# Mutating a minibinder against a Clostridium DUF4143 protein

The binder covers a largely hydrophobic surface on a DUF4143 domain-containing protein from an unclassified Clostridium. Leucine and aromatic side chains fill the middle of the patch, and an arginine stands at one edge.

Target sequence: MVIINIYQWFYTSKFVKDCDKLVEFDFTNIKKRQRYFLSDIGMASYVLNKSNILLSESNGVLNETFVYQCLIDKISTVPMFAVYGDGELDFVYRNRENGYVYGIEVKAGKKPGKTITKSLNNGKINFVIYLKGLTEGGVANKIYTIPIYLFPRFEFEDIKNI

Starting binder, 82 residues with two helices: MSEREKRIEELSEQAEVVFQQFQEKMRQFKEALKVLFKAEKSGKYSKEEVRALNNKARNLWIQIEEKFKEWISLLVQIIQLL

Folding the sequences together gives this model.
């Protein structure tokens, strides 16, 4: 039936990309394939996060998928999210060359959330990359605020000091 | 064809048009970013010129957000009729 084919075209047409899970910052026990992103932003979270919940959060879906796509272009490993205590970090990246661990948060809020701040304060991450809407950012206490749309020019290696 | 099926067909046509508009805005945005980043790196442009290029990229991103939201809204309406 025509309706089913249209849904299948929007739902299932393309590339599924993995996102791994880091639990309590134990890099020796990374859990594979715990979250998925579509490579095409248009079909992004509809397959991965269940259609019945995330339609009301469409801007969040767009932003996280965009950031994920930028990450797969920037890093050589499968992107991962992290669970720490009762909370979650949107993305975490460990750079093997400099040894730094970066927490990445995709938010529209006024400041980084509790979990990523706790991770920084407890020494689990070295830097916070706060990807926030349209706000041009600066650096405060190892927190780098970057407008989401400018994330493609960001280089992790440039942060090492400020 | 039933009224419900006609409405689904109308919404599906609208959703396809909106999705094509979203894809075209994404293409324009990626091009605007390339121009902006090249201008920043070259050092040949005034601060005002670089700011104008940045504003163009930002405005395209805002339009992408609007089109994505519109597209999702149409998909939700289609699902609600199933």
């Amino acid at each position: 039936m025509v309706i089913i084919n249209i849904y299948q075209w929007f739902y299932t047409s393309k590339f599924v990309k993995d996102c791994d899970k880091l639990v309590e910052f134990d890099f020796t026990n990374i859990k594979k394939r715990q979250r998925y992103f579509l490579s095409d932003i248009g079909m992004a979270s509809y397959v991965l996060n269940k259609s019945n919940i995330l339609l009301s959060e469409s801007n969040g879906v767009l932003n996280e998928t965009f950031v994920y796509q930028c990450l797969i272009d920037k890093i050589s490993t499968v992107p991962m999210f992290a669970v720490y205590g009762d909370g979650e970090l949107d993305f975490v990246y460990r750079n093997r060359e400099n040894g730094y661990v970066y927490g990445i948060e995709v938010k529209a809020g006024k400041k980084p959330g509790k979990t990523i701040t706790k991770s920084l304060n407890n020494g689990k991450i070295n830097f916070v990359i706060y990807l926030k809407g349209l706000t041009e950012g600066g650096v405060a206490n190892k927190i780098y605020t970057i407008p989401i749309y400018l994330f493609p020019r960001f280089e992790f290696e440039d942060i090492k000091n400020i | 064809m039933s009224e419900r099926e006609k409405r689904i067909e109308e919404l599906s046509e609208q959703a396809e048009v909106v999705f094509q508009q979203f894809q075209e805005k994404m293409r324009q945005f990626k091009e605007a970013l390339k121009v902006l980043f090249k201008a920043e790196k070259s050092g040949k442009y005034s601060k005002e010129e670089v700011r104008a290029l940045n504003n163009k990229a930002r405005n395209l991103w805002i339009q992408i957000e609007e089109k994505f939201k519109e597209w999702i809204s149409l998909l939700v309406q289609i699902i609600q009729l199933l």

All structures here are computed, and each effect on binding comes from calculation rather than experiment. Every step modifies the best design so far and is compared with it.

## Step 1: L36N

Binder Leu36, in helix 1, only grazes target Leu150. With L36N, predicted binding weakens sharply, so the mutation is dropped. The variant has no reliable docked position. So light a contact hardly explains this, though asparagine may support the helix less well than leucine.

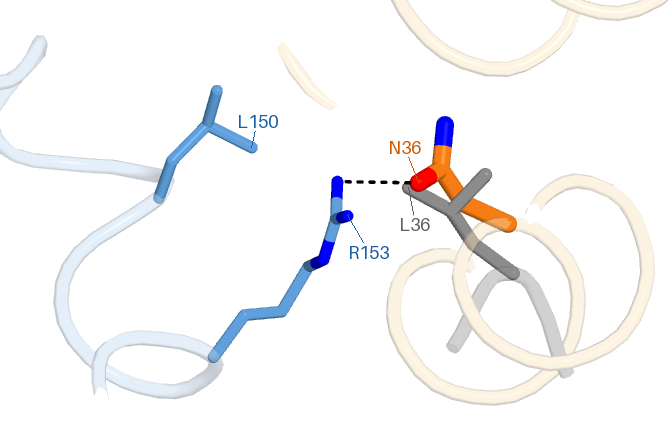
L36N near target Leu150 and Arg153, with the old side chain gray, the new one orange and target residues blue. Dashes in these pictures mark polar contacts in a single prediction; the text counts only contacts that most of the models share.

## Step 2: F29V+A57G

Binder Phe29 (helix 1) lies against target Phe66 and Tyr149, and binder Ala57 (helix 2) meets the same tyrosine. The predicted outcome is a large loss, and the pair is discarded. No trustworthy pose emerges. Both mutations shrink side chains around target Tyr149, plausibly leaving a gap, but their effects cannot be separated.

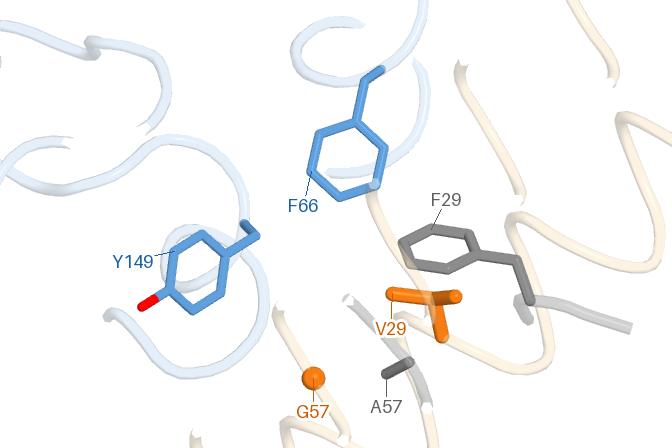
F29V+A57G beside target Phe66 and Tyr149.

## Step 3: L36I

Binder Leu36, at the fringe of target Leu150, now becomes its isomer. Against the starting design, L36I is computed to be far worse and is not kept. Placement is again uncertain. Hydrophobicity alone is evidently not enough: isoleucine and asparagine both favor helices less than leucine, so local shape or helix stability may matter.

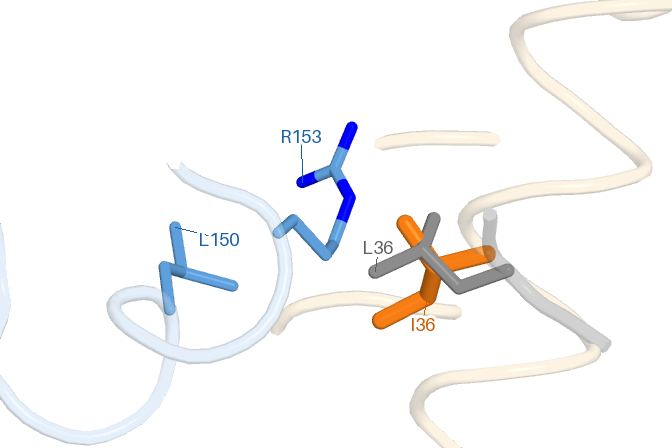
L36I near target Leu150 and Arg153.

## Step 4: F68L

Binder Phe68, in helix 2, rests on target Ser58, Val61 and Leu62. The F68L variant's modelled interaction loses strength, so phenylalanine stays. The variant cannot be placed with confidence. Leucine probably fills this hydrophobic patch less completely than a broad ring does.

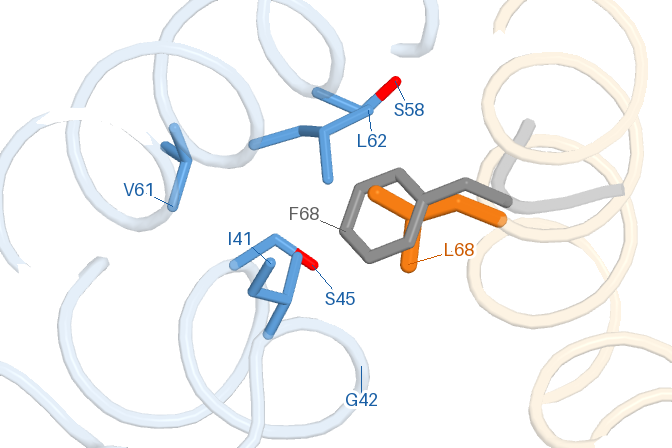
F68L with target residues including Ser58, Val61 and Leu62.

## Step 5: L75E

Binder Leu75, late in helix 2, touches target Phe10. Owing to L75E, the complex is predicted to strengthen, and this becomes the best design so far. Glu75 has no consistent partner here, and the binder shifts on the target. Giving up the Phe10 contact may allow a better overall fit, though no new glutamate interaction explains the gain.

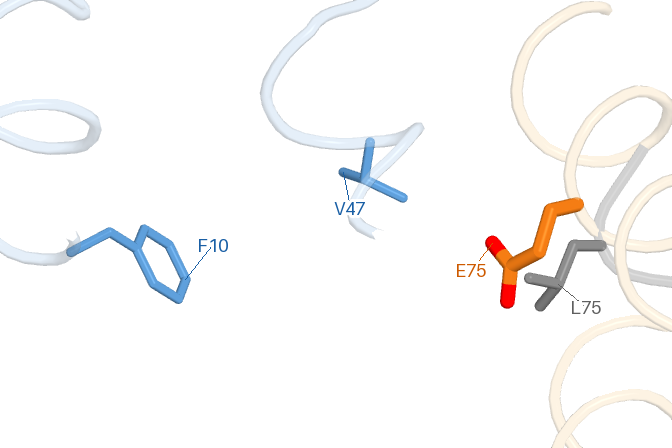
L75E with target Phe10 and Val47.

## Step 6: E40H

Binder Glu40, in helix 1, forms a salt bridge with target Arg153. E40H is a probable large impairment in the model and is rejected. His40 touches the arginine and hydrogen-bonds to it, while binder Phe22 loses target Gly42. A mostly neutral histidine seems a poor substitute for a carboxylate facing a positive charge.

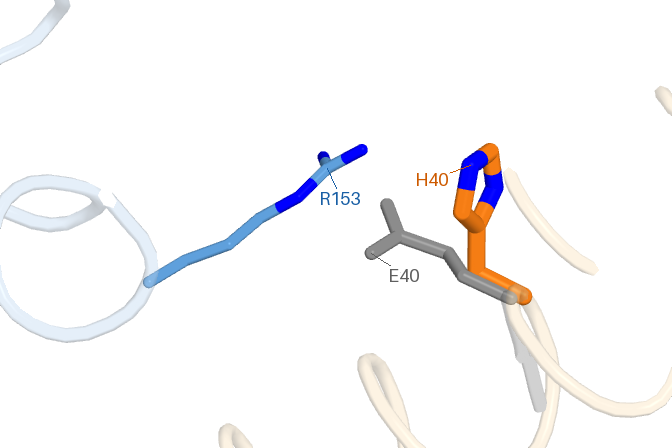
E40H opposite target Arg153.

## Step 7: F22S+R58Q

Binder Phe22 (helix 1) covers target Ile41, Gly42 and Leu62, while binder Arg58 (helix 2) lies along target Leu134 and Tyr149. With F22S+R58Q, predicted binding weakens, and neither is retained. Gln58 keeps both partners and adds a hydrogen bond to the Leu134 backbone, but Ser22 makes no lasting contact. The missing ring is the likelier cause, although it is not tested alone.

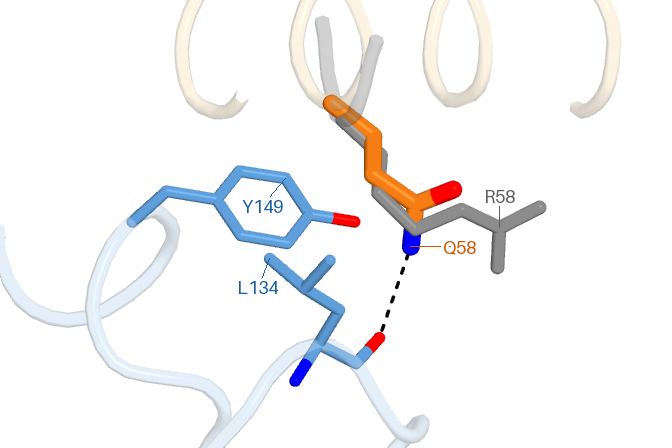
R58Q beside target Leu134 and Tyr149.

## Step 8: K38R+E65Q

Binder Lys38 (helix 1) has no regular target partner, and binder Glu65 (helix 2) leans on target Leu62. The computed outcome is essentially no change, so the pair is not adopted. Arg38 stays free and Gln65 just brushes target Asn63. Binder Trp61 and Ile64 lose target Leu62, and binder Phe37 loses target Leu150, apparently at little net cost.

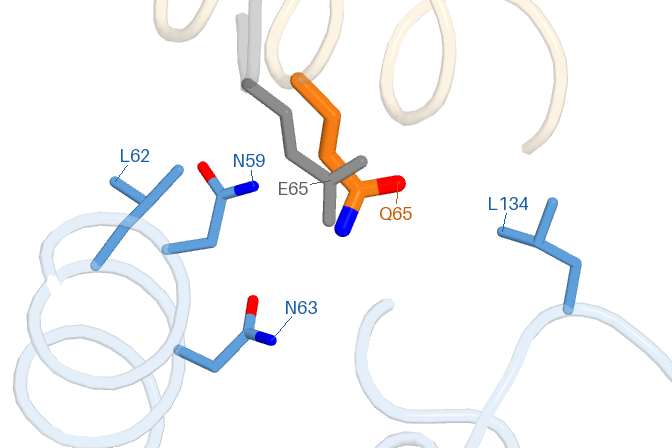
E65Q among target Asn59, Leu62, Asn63 and Leu134.

## Step 9: F29M+E40D+I72F

Binder Phe29 contacts target Phe66 and Tyr149, binder Glu40 pairs with target Arg153, and binder Ile72 (helix 2) touches target Ser58. Compared with the best design so far, the trio is predicted to be worse and is set aside.

Met29 keeps only Tyr149, Asp40 preserves the salt bridge, and Phe72 spreads over target Leu48, Ser58 and Val61. The binder shifts, gaining some contacts and shedding others, including those of its Ile64 and Glu65 with target Leu62. Losing the ring at 29 may contribute, but no single mutation can be blamed.

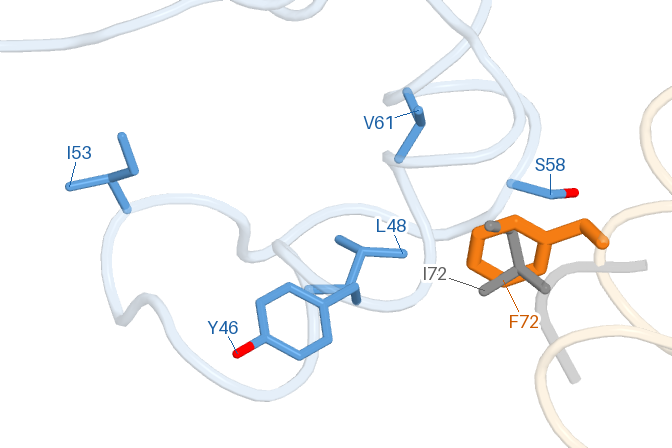
I72F with target residues including Leu48, Ser58 and Val61.

## Step 10: L33Y+R58M+F68L

Binder Leu33 (helix 1) sits against target Pro152. Binder Arg58 meets target Leu134 and Tyr149, and binder Phe68 covers target Ser58, Val61 and Leu62. This variant's predicted interaction loses much of its strength, and all three mutations are dropped. No dependable binding mode appears. F68L was unfavorable by itself and may contribute, and a bulky Tyr33 could add crowding.

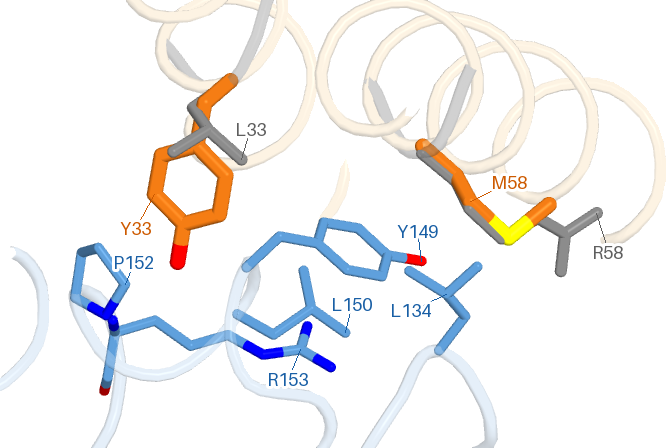
L33Y+R58M overlaid on the earlier design's pose, near target Leu134, Tyr149 and Pro152.

## Step 11: F22Y+I79Q

Binder Phe22 lies over target Ile41, Gly42 and Leu62, while binder Ile79, near the end of helix 2, has no stable contact. Owing to F22Y+I79Q, the modelled complex strengthens, and both are carried forward.

Tyr22 retains Ile41 and Leu62, Gln79 skims target Asn49, and binder Trp71 picks up target Gly42. Keeping a ring while making the interface edge more polar may help, but the credit belongs to the pair.

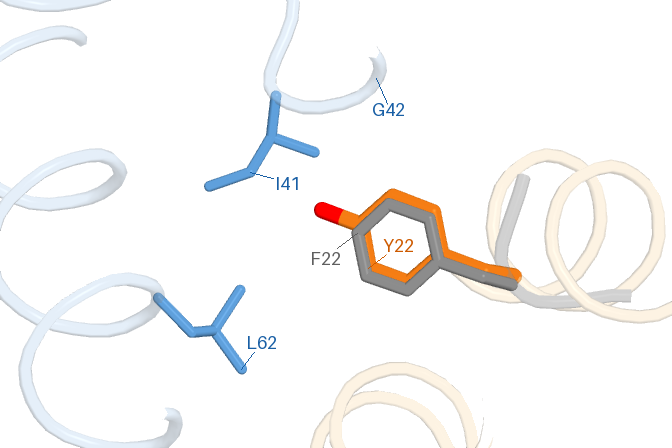
F22Y against target Ile41, Gly42 and Leu62.

## Step 12: L33A

Binder Leu33 still rests on target Pro152. L33A is a probable wash for predicted binding, so leucine stays for now. Ala33 makes no consistent target contact, while binder Trp61 gains target Ile148 and binder Trp71 gains target Ala44. The proline contact looks dispensable, or is offset by these adjustments.

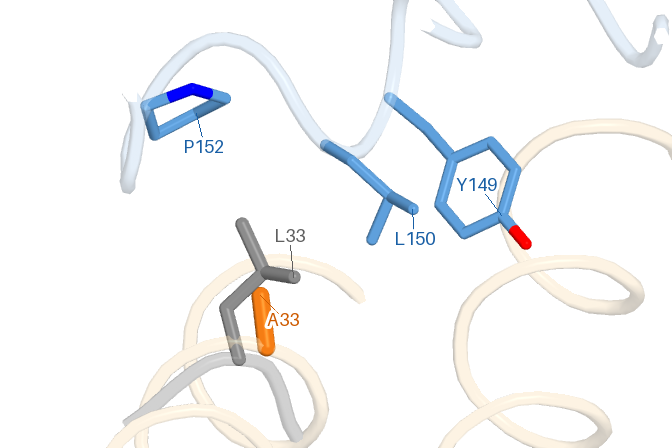
L33A near target Tyr149, Leu150 and Pro152.

## Step 13: L33I+E40D

Binder Leu33 meets target Pro152, and binder Glu40 bridges to target Arg153. With L33I+E40D, computed binding weakens, and the pair is discarded. Ile33 only grazes target Tyr149, Leu150 and Pro152, Asp40 keeps the bridge, and binder Glu65 loses target Leu62. Since alanine is tolerated at 33, isoleucine's branching or aspartate's shorter reach is a likelier cause than lost leucine packing.

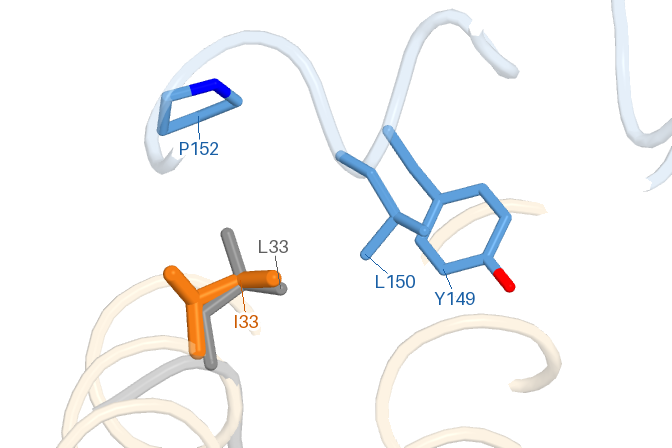
L33I near target Tyr149, Leu150 and Pro152.

## Step 14: E31Q

Binder Glu31, in helix 1, has no persistent contact with the target. The predicted outcome of E31Q is no real change, and glutamate stays. Gln31 is equally uninvolved, which suggests that this charge matters little to the interface.

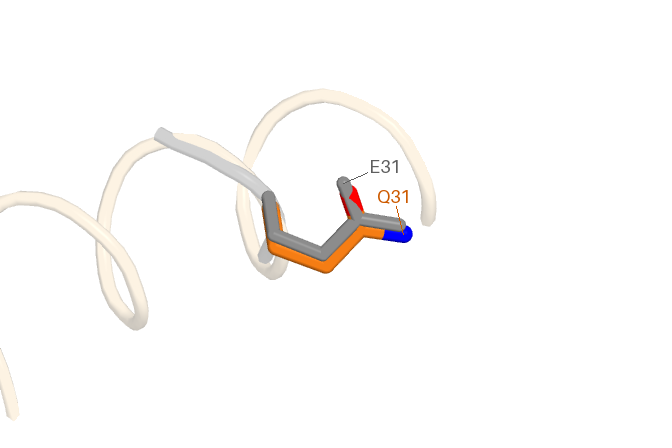
E31Q, with no target residue close enough to draw.

## Step 15: N54D+W71F+Q79I

Along binder helix 2, Asn54 hydrogen-bonds to target Tyr149, Trp71 rests on target Gly42 and Ser45, and Gln79 brushes target Asn49. Against the best design so far, the combination is computed to be worse and is not kept.

Asp54 holds the hydrogen bond, Phe71 has the same partners, and Ile79 settles against Asn49, so the contacts offer no clear explanation. The new charge, the smaller ring or the return to isoleucine could each be responsible.

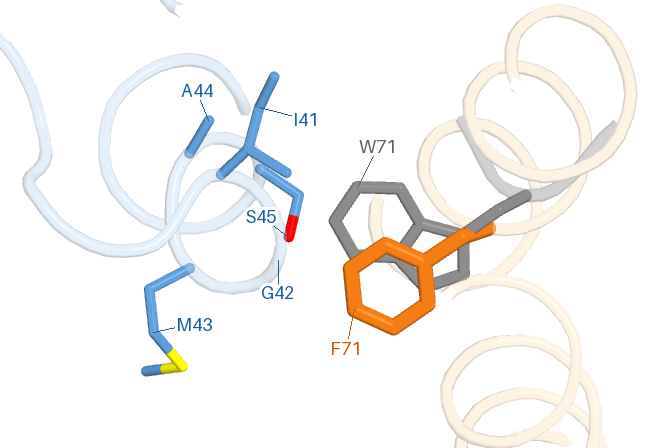
W71F beside target Ile41, Gly42, Met43, Ala44 and Ser45.

## Step 16: F29Y+L33A+L60G

Binder Phe29 lies against target Phe66 and Tyr149, binder Leu33 touches target Pro152, and binder Leu60 (helix 2) has no regular target partner. The variant's predicted interaction gains strength, making it the best design so far.

Tyr29 keeps both aromatic neighbors and adds a hydrogen bond to the backbone of target Tyr149, while Ala33 and Gly60 make no lasting target contact. The binder shifts: its Met26, Asn54 and Trp61 gain packing with target Phe66, Tyr149 and Ile148, respectively, as its Phe19, Tyr22 and Trp71 lose contacts around target Ile41 and Gly42. The hydrogen bond is an appealing explanation, given that L33A alone was neutral, but F29Y is not isolated.

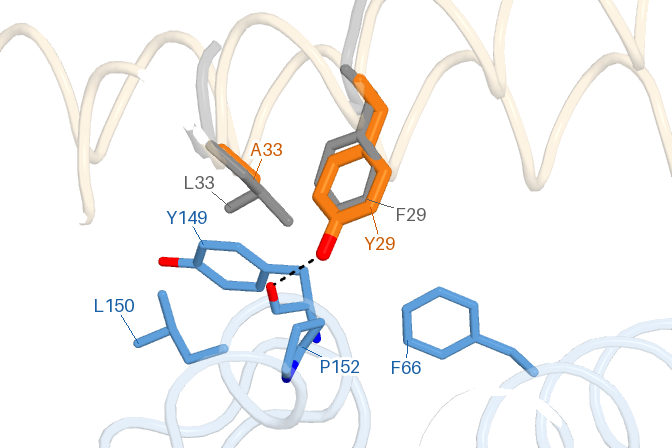
F29Y+L33A with target Phe66, Tyr149, Leu150 and Pro152.

## Step 17: F37V

Binder Phe37, in helix 1, spans target Leu150, Pro152 and Arg153. Owing to F37V, the complex is predicted to weaken greatly, so phenylalanine stays. Val37 reaches only Arg153. Farther away, binder Phe68, Lys69 and Gln79 lose their links to target Val61, Leu55 and the Lys50 backbone, respectively. The ring probably helps seat the whole binder.

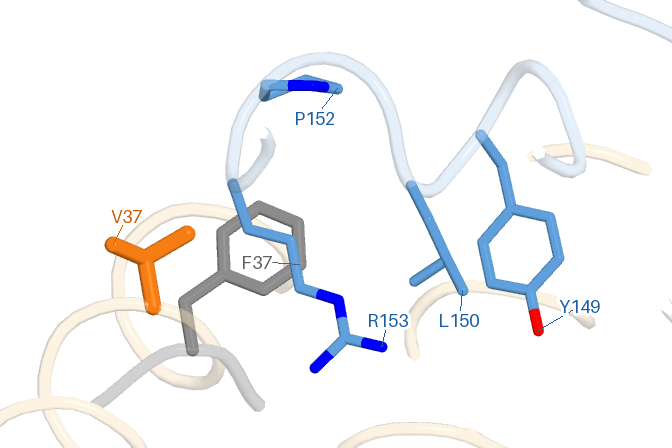
F37V near target Tyr149, Leu150, Pro152 and Arg153.

## The final design

The best design overall comes from step 16 and carries F22Y+F29Y+L33A+L60G+L75E+I79Q. It is predicted to bind far better than the start, with a confidently modelled interface.

Final sequence: MSEREKRIEELSEQAEVVFQQYQEKMRQYKEAAKVLFKAEKSGKYSKEEVRALNNKARNGWIQIEEKFKEWISLEVQIQQLL

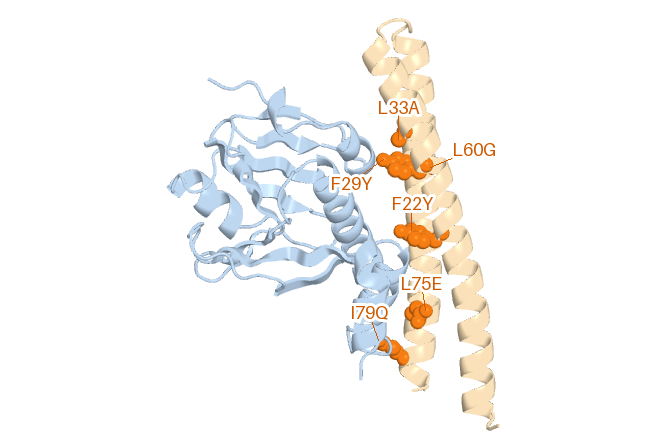
The final complex, with the target pale blue, the binder pale orange and side chains that differ from the start as orange spheres.

## What this target wants

The predictions favor aromatic binder side chains over the target's hydrophobic patches. Single mutations support Phe37 over target Leu150, Pro152 and Arg153, and Phe68 over target Val61 and Leu62. Combined mutations suggest rings at binder positions 22 and 29, where Tyr29 can also hydrogen-bond to the target backbone. Binder Trp61, never mutated, lies centrally among target Leu62, Phe66, Ile148 and Tyr149, with binder Asn54, Ala57 and Arg58 also surrounding that tyrosine.

At the edges, the models favor binder Glu40 opposite target Arg153, and polar residues toward the end of helix 2. In the final complex, binder Glu75 lies against target Val47, and binder Gln79 hydrogen-bonds to the backbone of target Lys50. Binder position 33 tolerates alanine.

The predictions argue against shrinking the interface rings, replacing Glu40 with histidine, or swapping Leu36 for asparagine or isoleucine. Aspartate at 40 is doubtful, since it keeps the salt bridge but appears only in combinations with weaker predicted binding.